The target is the DNA polymerase beta domain protein region from Bacillaceae.

Target sequence: MLTSALQQRIIDVLTTKLSPWVIYLFGSYAQGSERPDSDLDLAVAAERTLEPYTLFMTGQEIASLTGKEVDLVDLKAASTVFQVQIISTGQVIYCTNENRRLQYEATVLKMYARLNEERKAILDGIKERGSIYDT

Starting minibinder sequence: DDDDDEDDEELKEILKLIPEVLAIVKEIMNDSDDDDDDDDDDDDDEFLDAKQLIIILKRILSEFKVNLKNSNSEKYKEAAEEIDKFMDIL

Structure prediction before any mutation:
């Protein structure tokens, strides 16, 4: 488990370097199933576009601080599927506006549900053609 | 922060989104009403099924109700009743 002091230091690095409006802890640390060698999985959203190099270097700073391997994800750059997984299994450890976060999560869920609806229509079309062909 | 009026606008947007998401999730659930709805989606690493979507939606609705209680506005009381209605359908 992360101590409160260590978690706050992580938040301080992220807020200073990335100016996020929300931070999720996800993966095994969020689910309480972590082991001593588990990765520290963190996701952030910010107003501005976050450069991949900045994300990498910020993750390395947290890795040095914590002694853990760090996976730092920019939610804006993540797939809709990955965003939903982070939202569903993650824990909010920092947020500047709770109503904004709820709007974001509802929007992601809407995008995912529409994406899944389009996927099912394509798959149903394939199944219909497969059935007709096979006699 | 002191941005209650801005929070009201965000709450209005959330209230508009929730029925849209519910409608789409229900369509997904109807398609998943087959005996073996999980097998075609065994590639779980990429896509969540309707059960997981409902779990996320229920959590969002529950947190939203907490925010509405804190505001104690008559408009938000009506919104909380709509949320309870949606949660009963789930």
């Amino acid at each position: 488990m992360l101590t409160s002091a260590l978690q706050q230091r992580i938040i301080d690095v992220l807020t200073t370097k990335l100016s996020p409006w929300v931070i999720y802890l996800f993966g095994s640390y969020a689910q309480g199933s972590e082991r001593p060698d588990s990765d520290l999985d963190l996701a952030v959203a910010a107003e501005r576009t976050l450069e991949p190099y900045t994300l990498f270097m910020t993750g390395q700073e947290i890795a040095s601080l914590t002694g853990k391997e760090v996976d730092l994800v920019d939610l804006k750059a993540a797939s809709t599927v990955f965003q939903v997984q982070i939202i569903s299994t993650g824990q909010v450890i920092y947020c500047t506006n709770e109503n904004r976060r709820l709007q974001y999560e509802a929007t992601v869920l809407k995008m995912y549900a529409r994406l899944n609806e389009e996927r099912k229509a394509i798959l149903d079309g394939i199944k219909e053609r497969g059935s007709i062909y096979d006699t | 922060d002191d941005d209650d009026d801005e929070d009201d606008e965000e709450l209005k947007e959330i209230l508009k989104l929730i029925p849209e998401v519910l409608a789409i999730v229900k369509e997904i659930m109807n398609d998943s009403d087959d005996d073996d709805d999980d097998d075609d989606d065994d590639d779980d690493d990429e896509f969540l099924d309707a059960k997981q979507l409902i779990i996320i939606l229920k959590r969002i609705l529950s947190e939203f109700k907490v925010n509405l209680k804190n505001s104690n506005s008559e408009k938000y009381k009506e919104a909380a009743e709509e949320i309870d209605k949606f949660m009963d359908i789930l």

All structures and binding outcomes described here are predictions from computed models, not measurements.

For the R59F variant, the predicted result is a large loss of binding relative to the parent sequence (the best design so far). Binder Arg59, in helix 2, hydrogen-bonds to the backbone of target Ile87, which phenylalanine's side chain cannot do. The variant cannot be placed reliably on the target and is dropped.

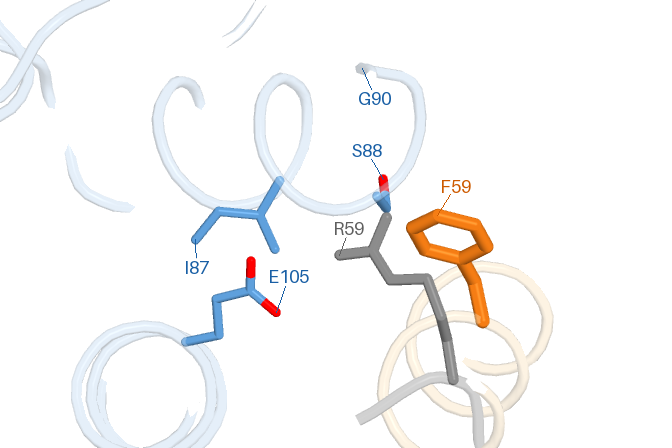
R59F near target Ile87, Ser88 and Glu105, with the old side chain gray, the new one orange and target residues blue. The close-ups each come from a single predicted structure, whose polar contacts are dashed; the text counts only contacts that most of the models share.

According to the prediction, E20W/E63L makes the binder much worse at holding the target. Binder Glu20 in helix 1 forms a salt bridge with target Lys110, and Glu63 in helix 2 forms one with target Arg101. Hydrophobic replacements sustain neither pairing, a likely cost, although the model is too uncertain to show new contacts. Neither mutation is kept.

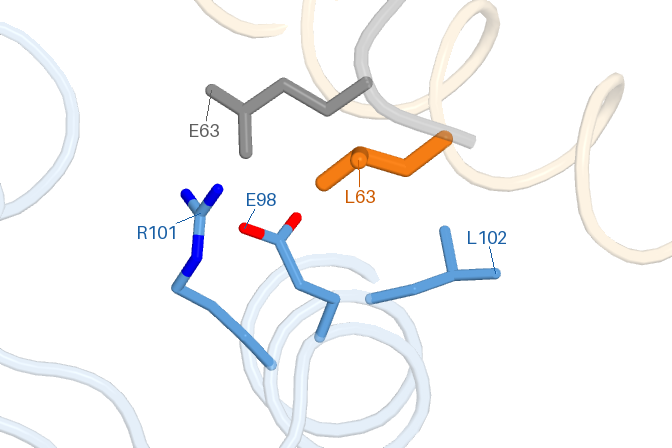
E63L beside target Glu98, Arg101 and Leu102.

The D31W/L48N/E63Q variant is expected to bind less well and is set aside. In the parent sequence, Asp31 rests against target Lys120, Leu48 in the binder's loop lies on target Tyr112, and Glu63 pairs with target Arg101. The mutations add bulk, remove a hydrophobic side chain and neutralize a charge, respectively. No dependable pose emerges, and any of them could be responsible.

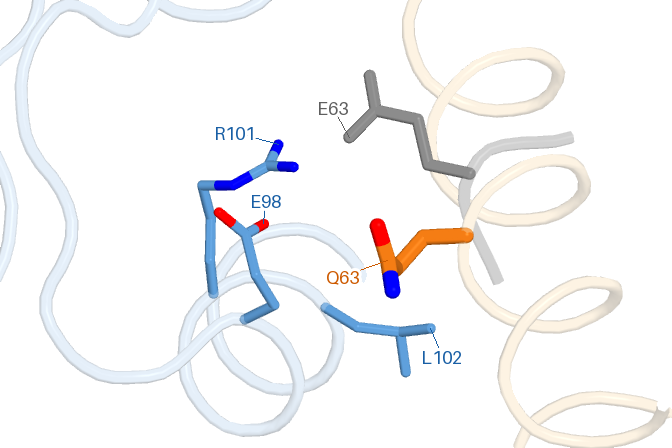
E63Q beside target Glu98, Arg101 and Leu102.

The affinity of D31S/K69I is estimated to be higher, and this variant becomes the parent sequence. Binder Asp31, in helix 1, touches target Lys120 but also lies near the like-charged target Asp124. Serine makes no lasting contact and may relieve that repulsion. Position 69 in helix 2 has no steady partner as lysine or isoleucine, and neither mutation is tested alone.

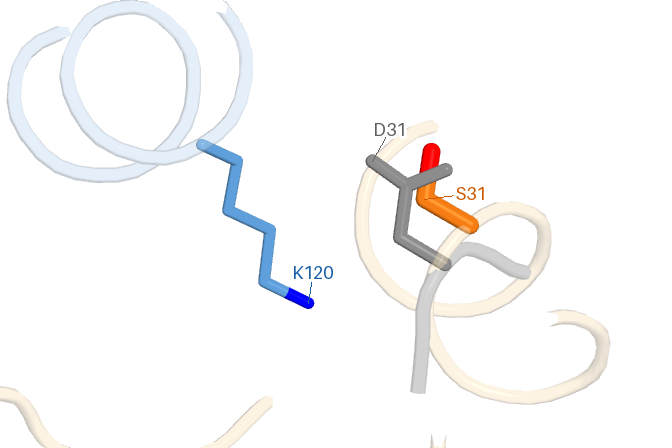
D31S near target Lys120.

After I14L, the modeled interface is plausibly about as stable as before. Binder Ile14 in helix 1 packs against target Asn99, Leu102 and Gln103, whereas leucine retains only Leu102. A similarly sized aliphatic side chain appears sufficient here, but offers no advantage, so Ile14 stays.

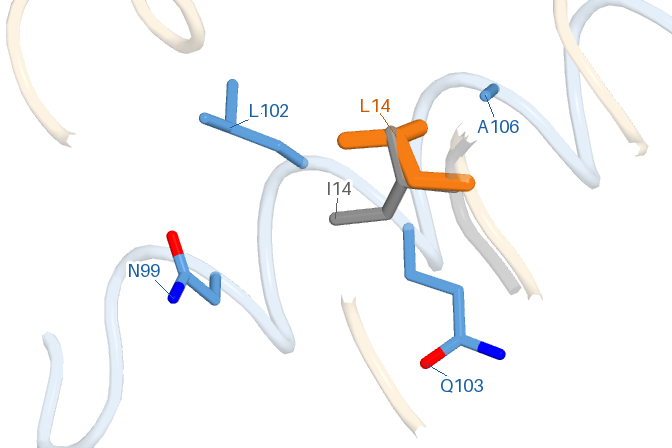
I14L among target Asn99, Leu102, Gln103 and Ala106.

Binding of the E46L variant is predicted to fall below that of the parent sequence. Glu46 in the binder's loop only grazes target Val81 and Arg119, while leucine settles against target Val81 and Gln85. Elsewhere, binder Glu10 loses its hydrogen bond to target Asn97, and binder Leu11 and Ile14 leave target Asn99. The new packing brings no net benefit, though the cause of the decline is uncertain, and Glu46 is retained.

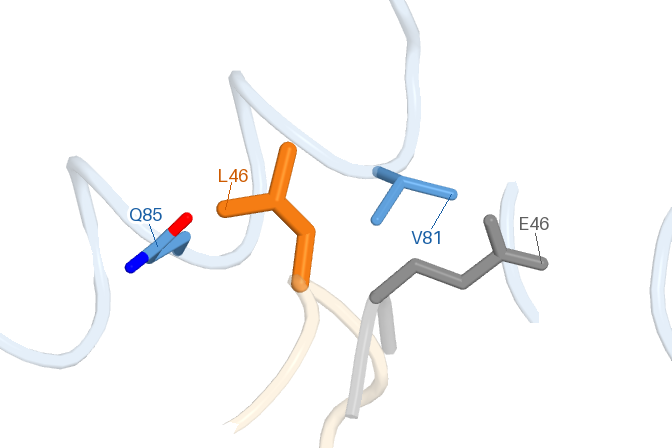
E46L near target Val81 and Gln85, with the old binder laid onto the new pose.

The prediction for D44M/I56Y is a weaker hold on the target, and the pair is not adopted. Methionine forfeits the salt bridge between Asp44, in the binder's loop, and target Arg119. Tyr56 in helix 2 keeps the isoleucine's packing on target Ser88 and Leu109, reaches Ile87 and hydrogen-bonds to Glu105. These additions may not offset the lost charge pair and the loosened contacts of binder residues 10, 11 and 14.

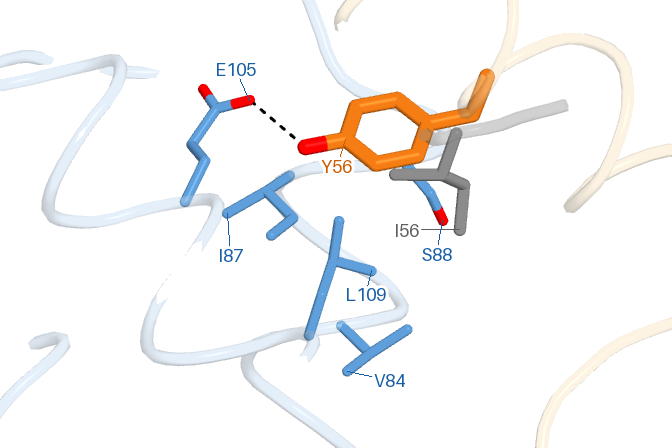
I56Y among target Val84, Ile87, Ser88, Glu105 and Leu109.

The E20D/S32D variant is modeled as a poorer binder and is discarded. The shorter Asp20 preserves both the packing and the salt bridge with target Lys110. At the end of helix 1, Asp32 loses the serine's hydrogen bond to target Lys120, and binder Leu11 and Ile14 also give up some packing. The contacts point more toward position 32 than 20, but the effects are not separated.

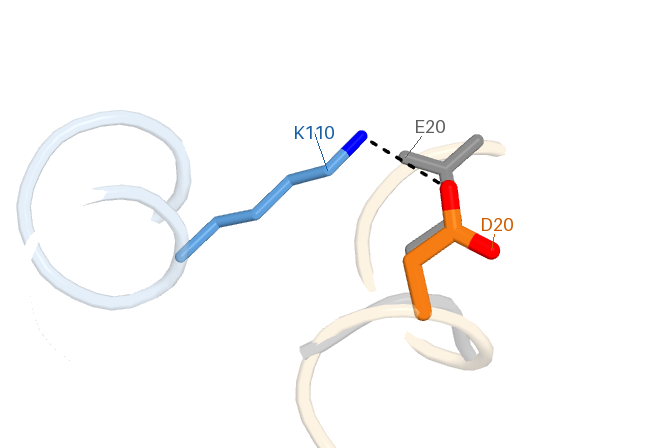
E20D beside target Lys110.

Estimated affinity for R59A is lower than for the parent sequence, which stands. Here binder Arg59 bonds to the backbone of target Ile87 and forms a salt bridge with target Glu105, despite lying close to target Arg101. Alanine makes no steady contact. With both a small and an aromatic replacement faring worse, the arginine's polar interactions appear to outweigh the nearby like charge.

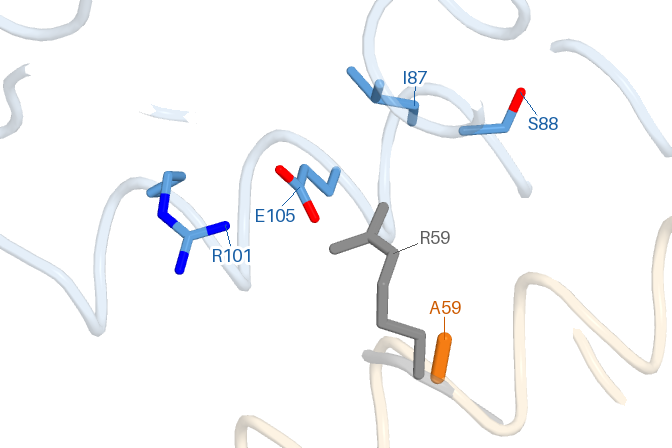
R59A near target Ile87, Ser88, Arg101 and Glu105.

With V21I/E27R/I28Q, the modeled interface is plausibly more stable, and these helix 1 mutations are carried forward together. Ile21 keeps the valine's contacts with target Leu109 and Lys110 and extends to Ala106. Arg27 turns a repulsion from target Glu117 into a salt bridge. Gln28 exchanges packing on target Ala113 for a hydrogen bond to its backbone. Each could contribute, and the gain comes despite lost contacts with target Asn97 and Asn99.

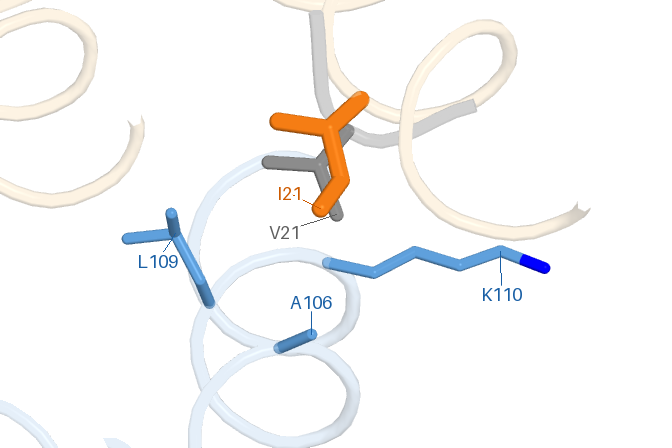
V21I against target Ala106, Leu109 and Lys110.

For E10H, the computed result is a gain in binding, and the variant becomes the parent sequence. Like the glutamate, binder His10 packs against target Asn99 and Arg100, but it adds a hydrogen bond to target Gln103. Binder Asp7 also gains one to target Asn97. The imidazole ring, which can both pack and hydrogen-bond, probably helps secure this end of helix 1.

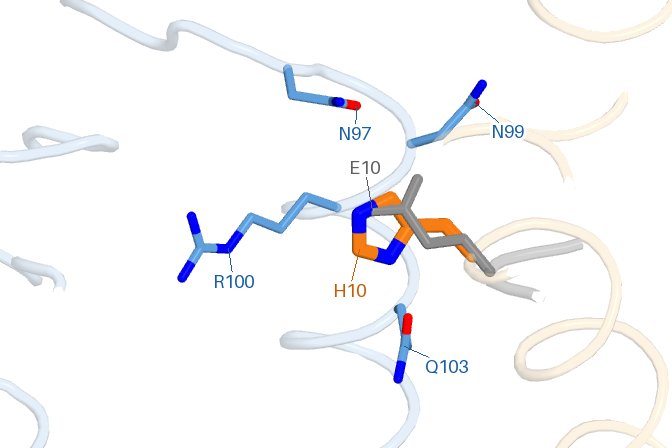
E10H among target Asn97, Asn99, Arg100 and Gln103.

E9Q/E20W/R27H is predicted to leave the binder far less able to hold the target, and it is rejected. Binder Glu9 only brushes target Gln103, but Glu20 and Arg27 form salt bridges with target Lys110 and Glu117. Tryptophan cannot replace the former, and mostly neutral histidine is a poor substitute in the latter. As with the earlier Trp20 variant, no trustworthy pose results, which casts suspicion on that residue without isolating it.

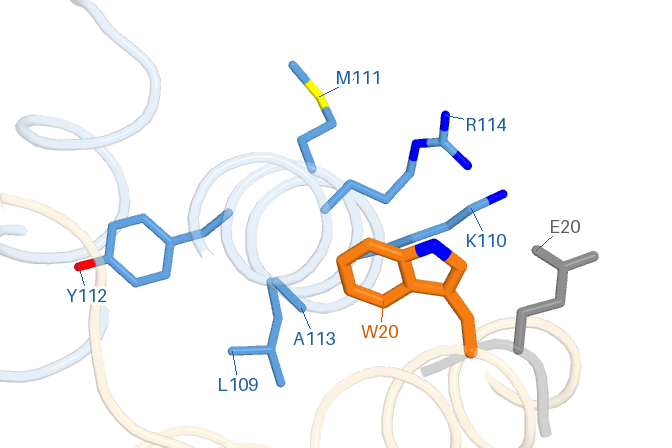
E20W near target Leu109 through Arg114, with the variant laid onto the earlier design's pose.

Applied to the current parent sequence, E46L is expected to bind about as well and is not taken up. Binder Glu46 lightly touches target Val81, Gln85 and Tyr112, and leucine packs on Gln85. The earlier helix 1 losses do not recur, so the mutation's effect seems to depend on the surrounding sequence. In neither setting does leucine help.

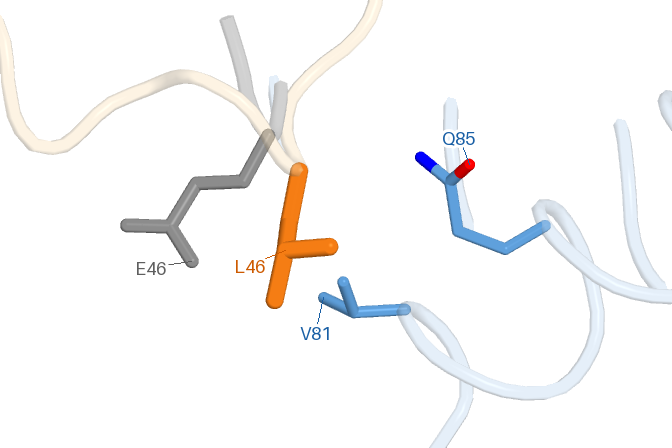
E46L near target Val81 and Gln85.

The affinity of H10Q/E46D/N67T is estimated to fall short of the parent sequence, which is unchanged. Binder Gln10 still packs on target Asn99 and Arg100 but lacks the hydrogen bond to Gln103, and binder Asp7 loses its bond to target Asn97. Thr67 in helix 2 gives up the asparagine's hydrogen bond to target Asn99, while Asp46 remains marginal. A thinner polar network is a likely explanation.

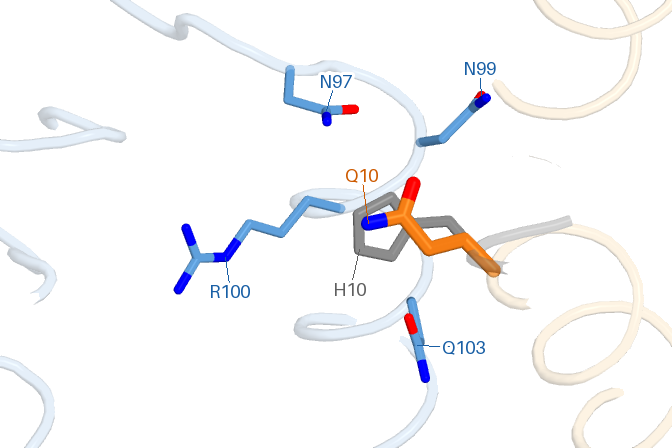
H10Q among target Asn97, Asn99, Arg100 and Gln103.

After H10L/I14F/L53Y, the modeled interface is plausibly less stable, and the mutations are left out. Binder Leu10 cannot hydrogen-bond to target Gln103, and Phe14 trades Gln103 for target Ala106 while keeping Leu102. Tyr53 in helix 2 gains a bond to the backbone of target Ala113 but leaves Leu109. Binder Ile60 and Phe64 pack more widely, apparently without compensating for helix 1 losses that again include the bond from binder Asp7 to target Asn97.

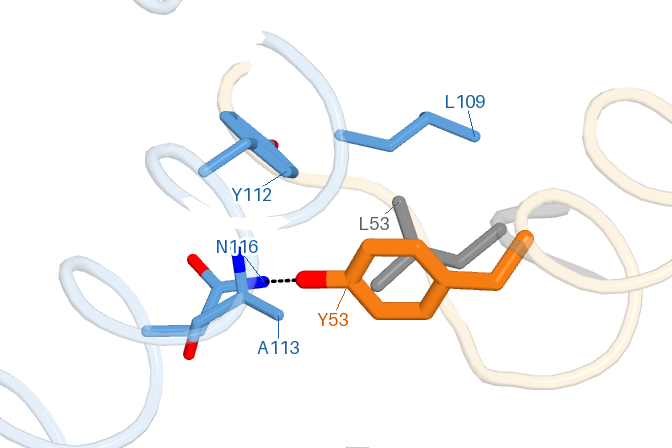
L53Y among target Leu109, Tyr112, Ala113 and Asn116.

For D49N, predicted binding is on a par with the parent sequence. This position in the binder's loop has no persistent target contact with either residue, so its charge probably matters little. Binder Ile24 loses its packing on target Arg114 at no evident cost, and Asp49 is kept.

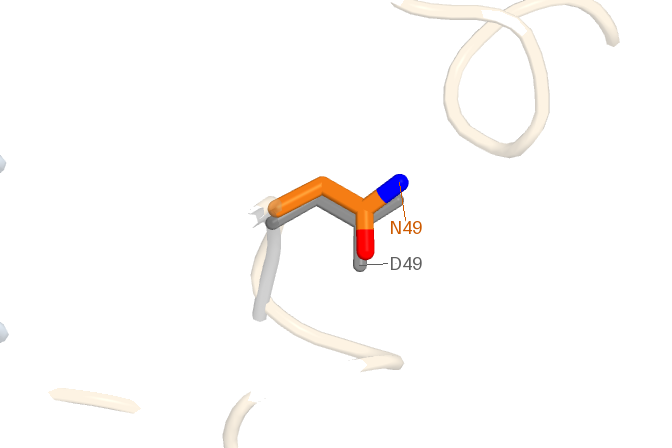
D49N, with no target residue close enough to be drawn.

The best design overall carries E10H/V21I/E27R/I28Q/D31S/K69I. It is predicted to bind far better than the starting design, with a confidently modeled interface.

Final sequence: DDDDDEDDEHLKEILKLIPEILAIVKRQMNSSDDDDDDDDDDDDDEFLDAKQLIIILKRILSEFKVNLINSNSEKYKEAAEEIDKFMDIL

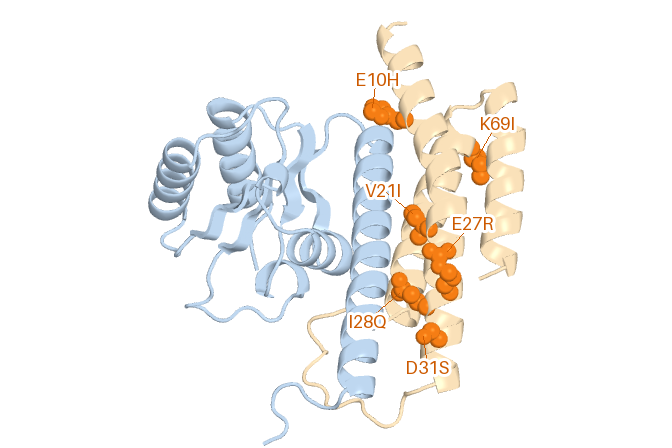
The final complex, with the target pale blue, the binder pale orange and side chains that differ from the start as orange spheres.

The predictions favor a binder whose two helices lay hydrophobic side chains along the target helix bearing Leu102, Ala106, Leu109, Tyr112 and Ala113. Binder Ile14, Leu17, Ile21 and Ile24 supply these from helix 1, Leu48 from the loop, and Leu53, Ile56, Leu57, Ile60 and Phe64 from helix 2. Leucine is tolerated at 14.

Around this core, the models favor matched polar partners. These are acidic residues at binder positions 20 and 63 for target Lys110 and Arg101, arginine at 27 for target Glu117, and arginine at 59 for target Glu105 and the Ile87 backbone. Histidine suits position 10, opposite target Gln103, while binder Gln28 and Asn67 hydrogen-bond to the target's Ala113 backbone and Asn99. The individually tested support is strongest for His10 and Arg59, with most other preferences inferred from contacts or combined mutations.

The predictions argue against replacing salt-bridging residues with hydrophobic ones, and probably against acidic side chains facing target Glu117 or Asp124. Every variant that introduces tryptophan, tyrosine or phenylalanine is predicted to bind worse, though usually alongside other mutations, and the changes tried at loop positions 46 and 49 offer no computed gain.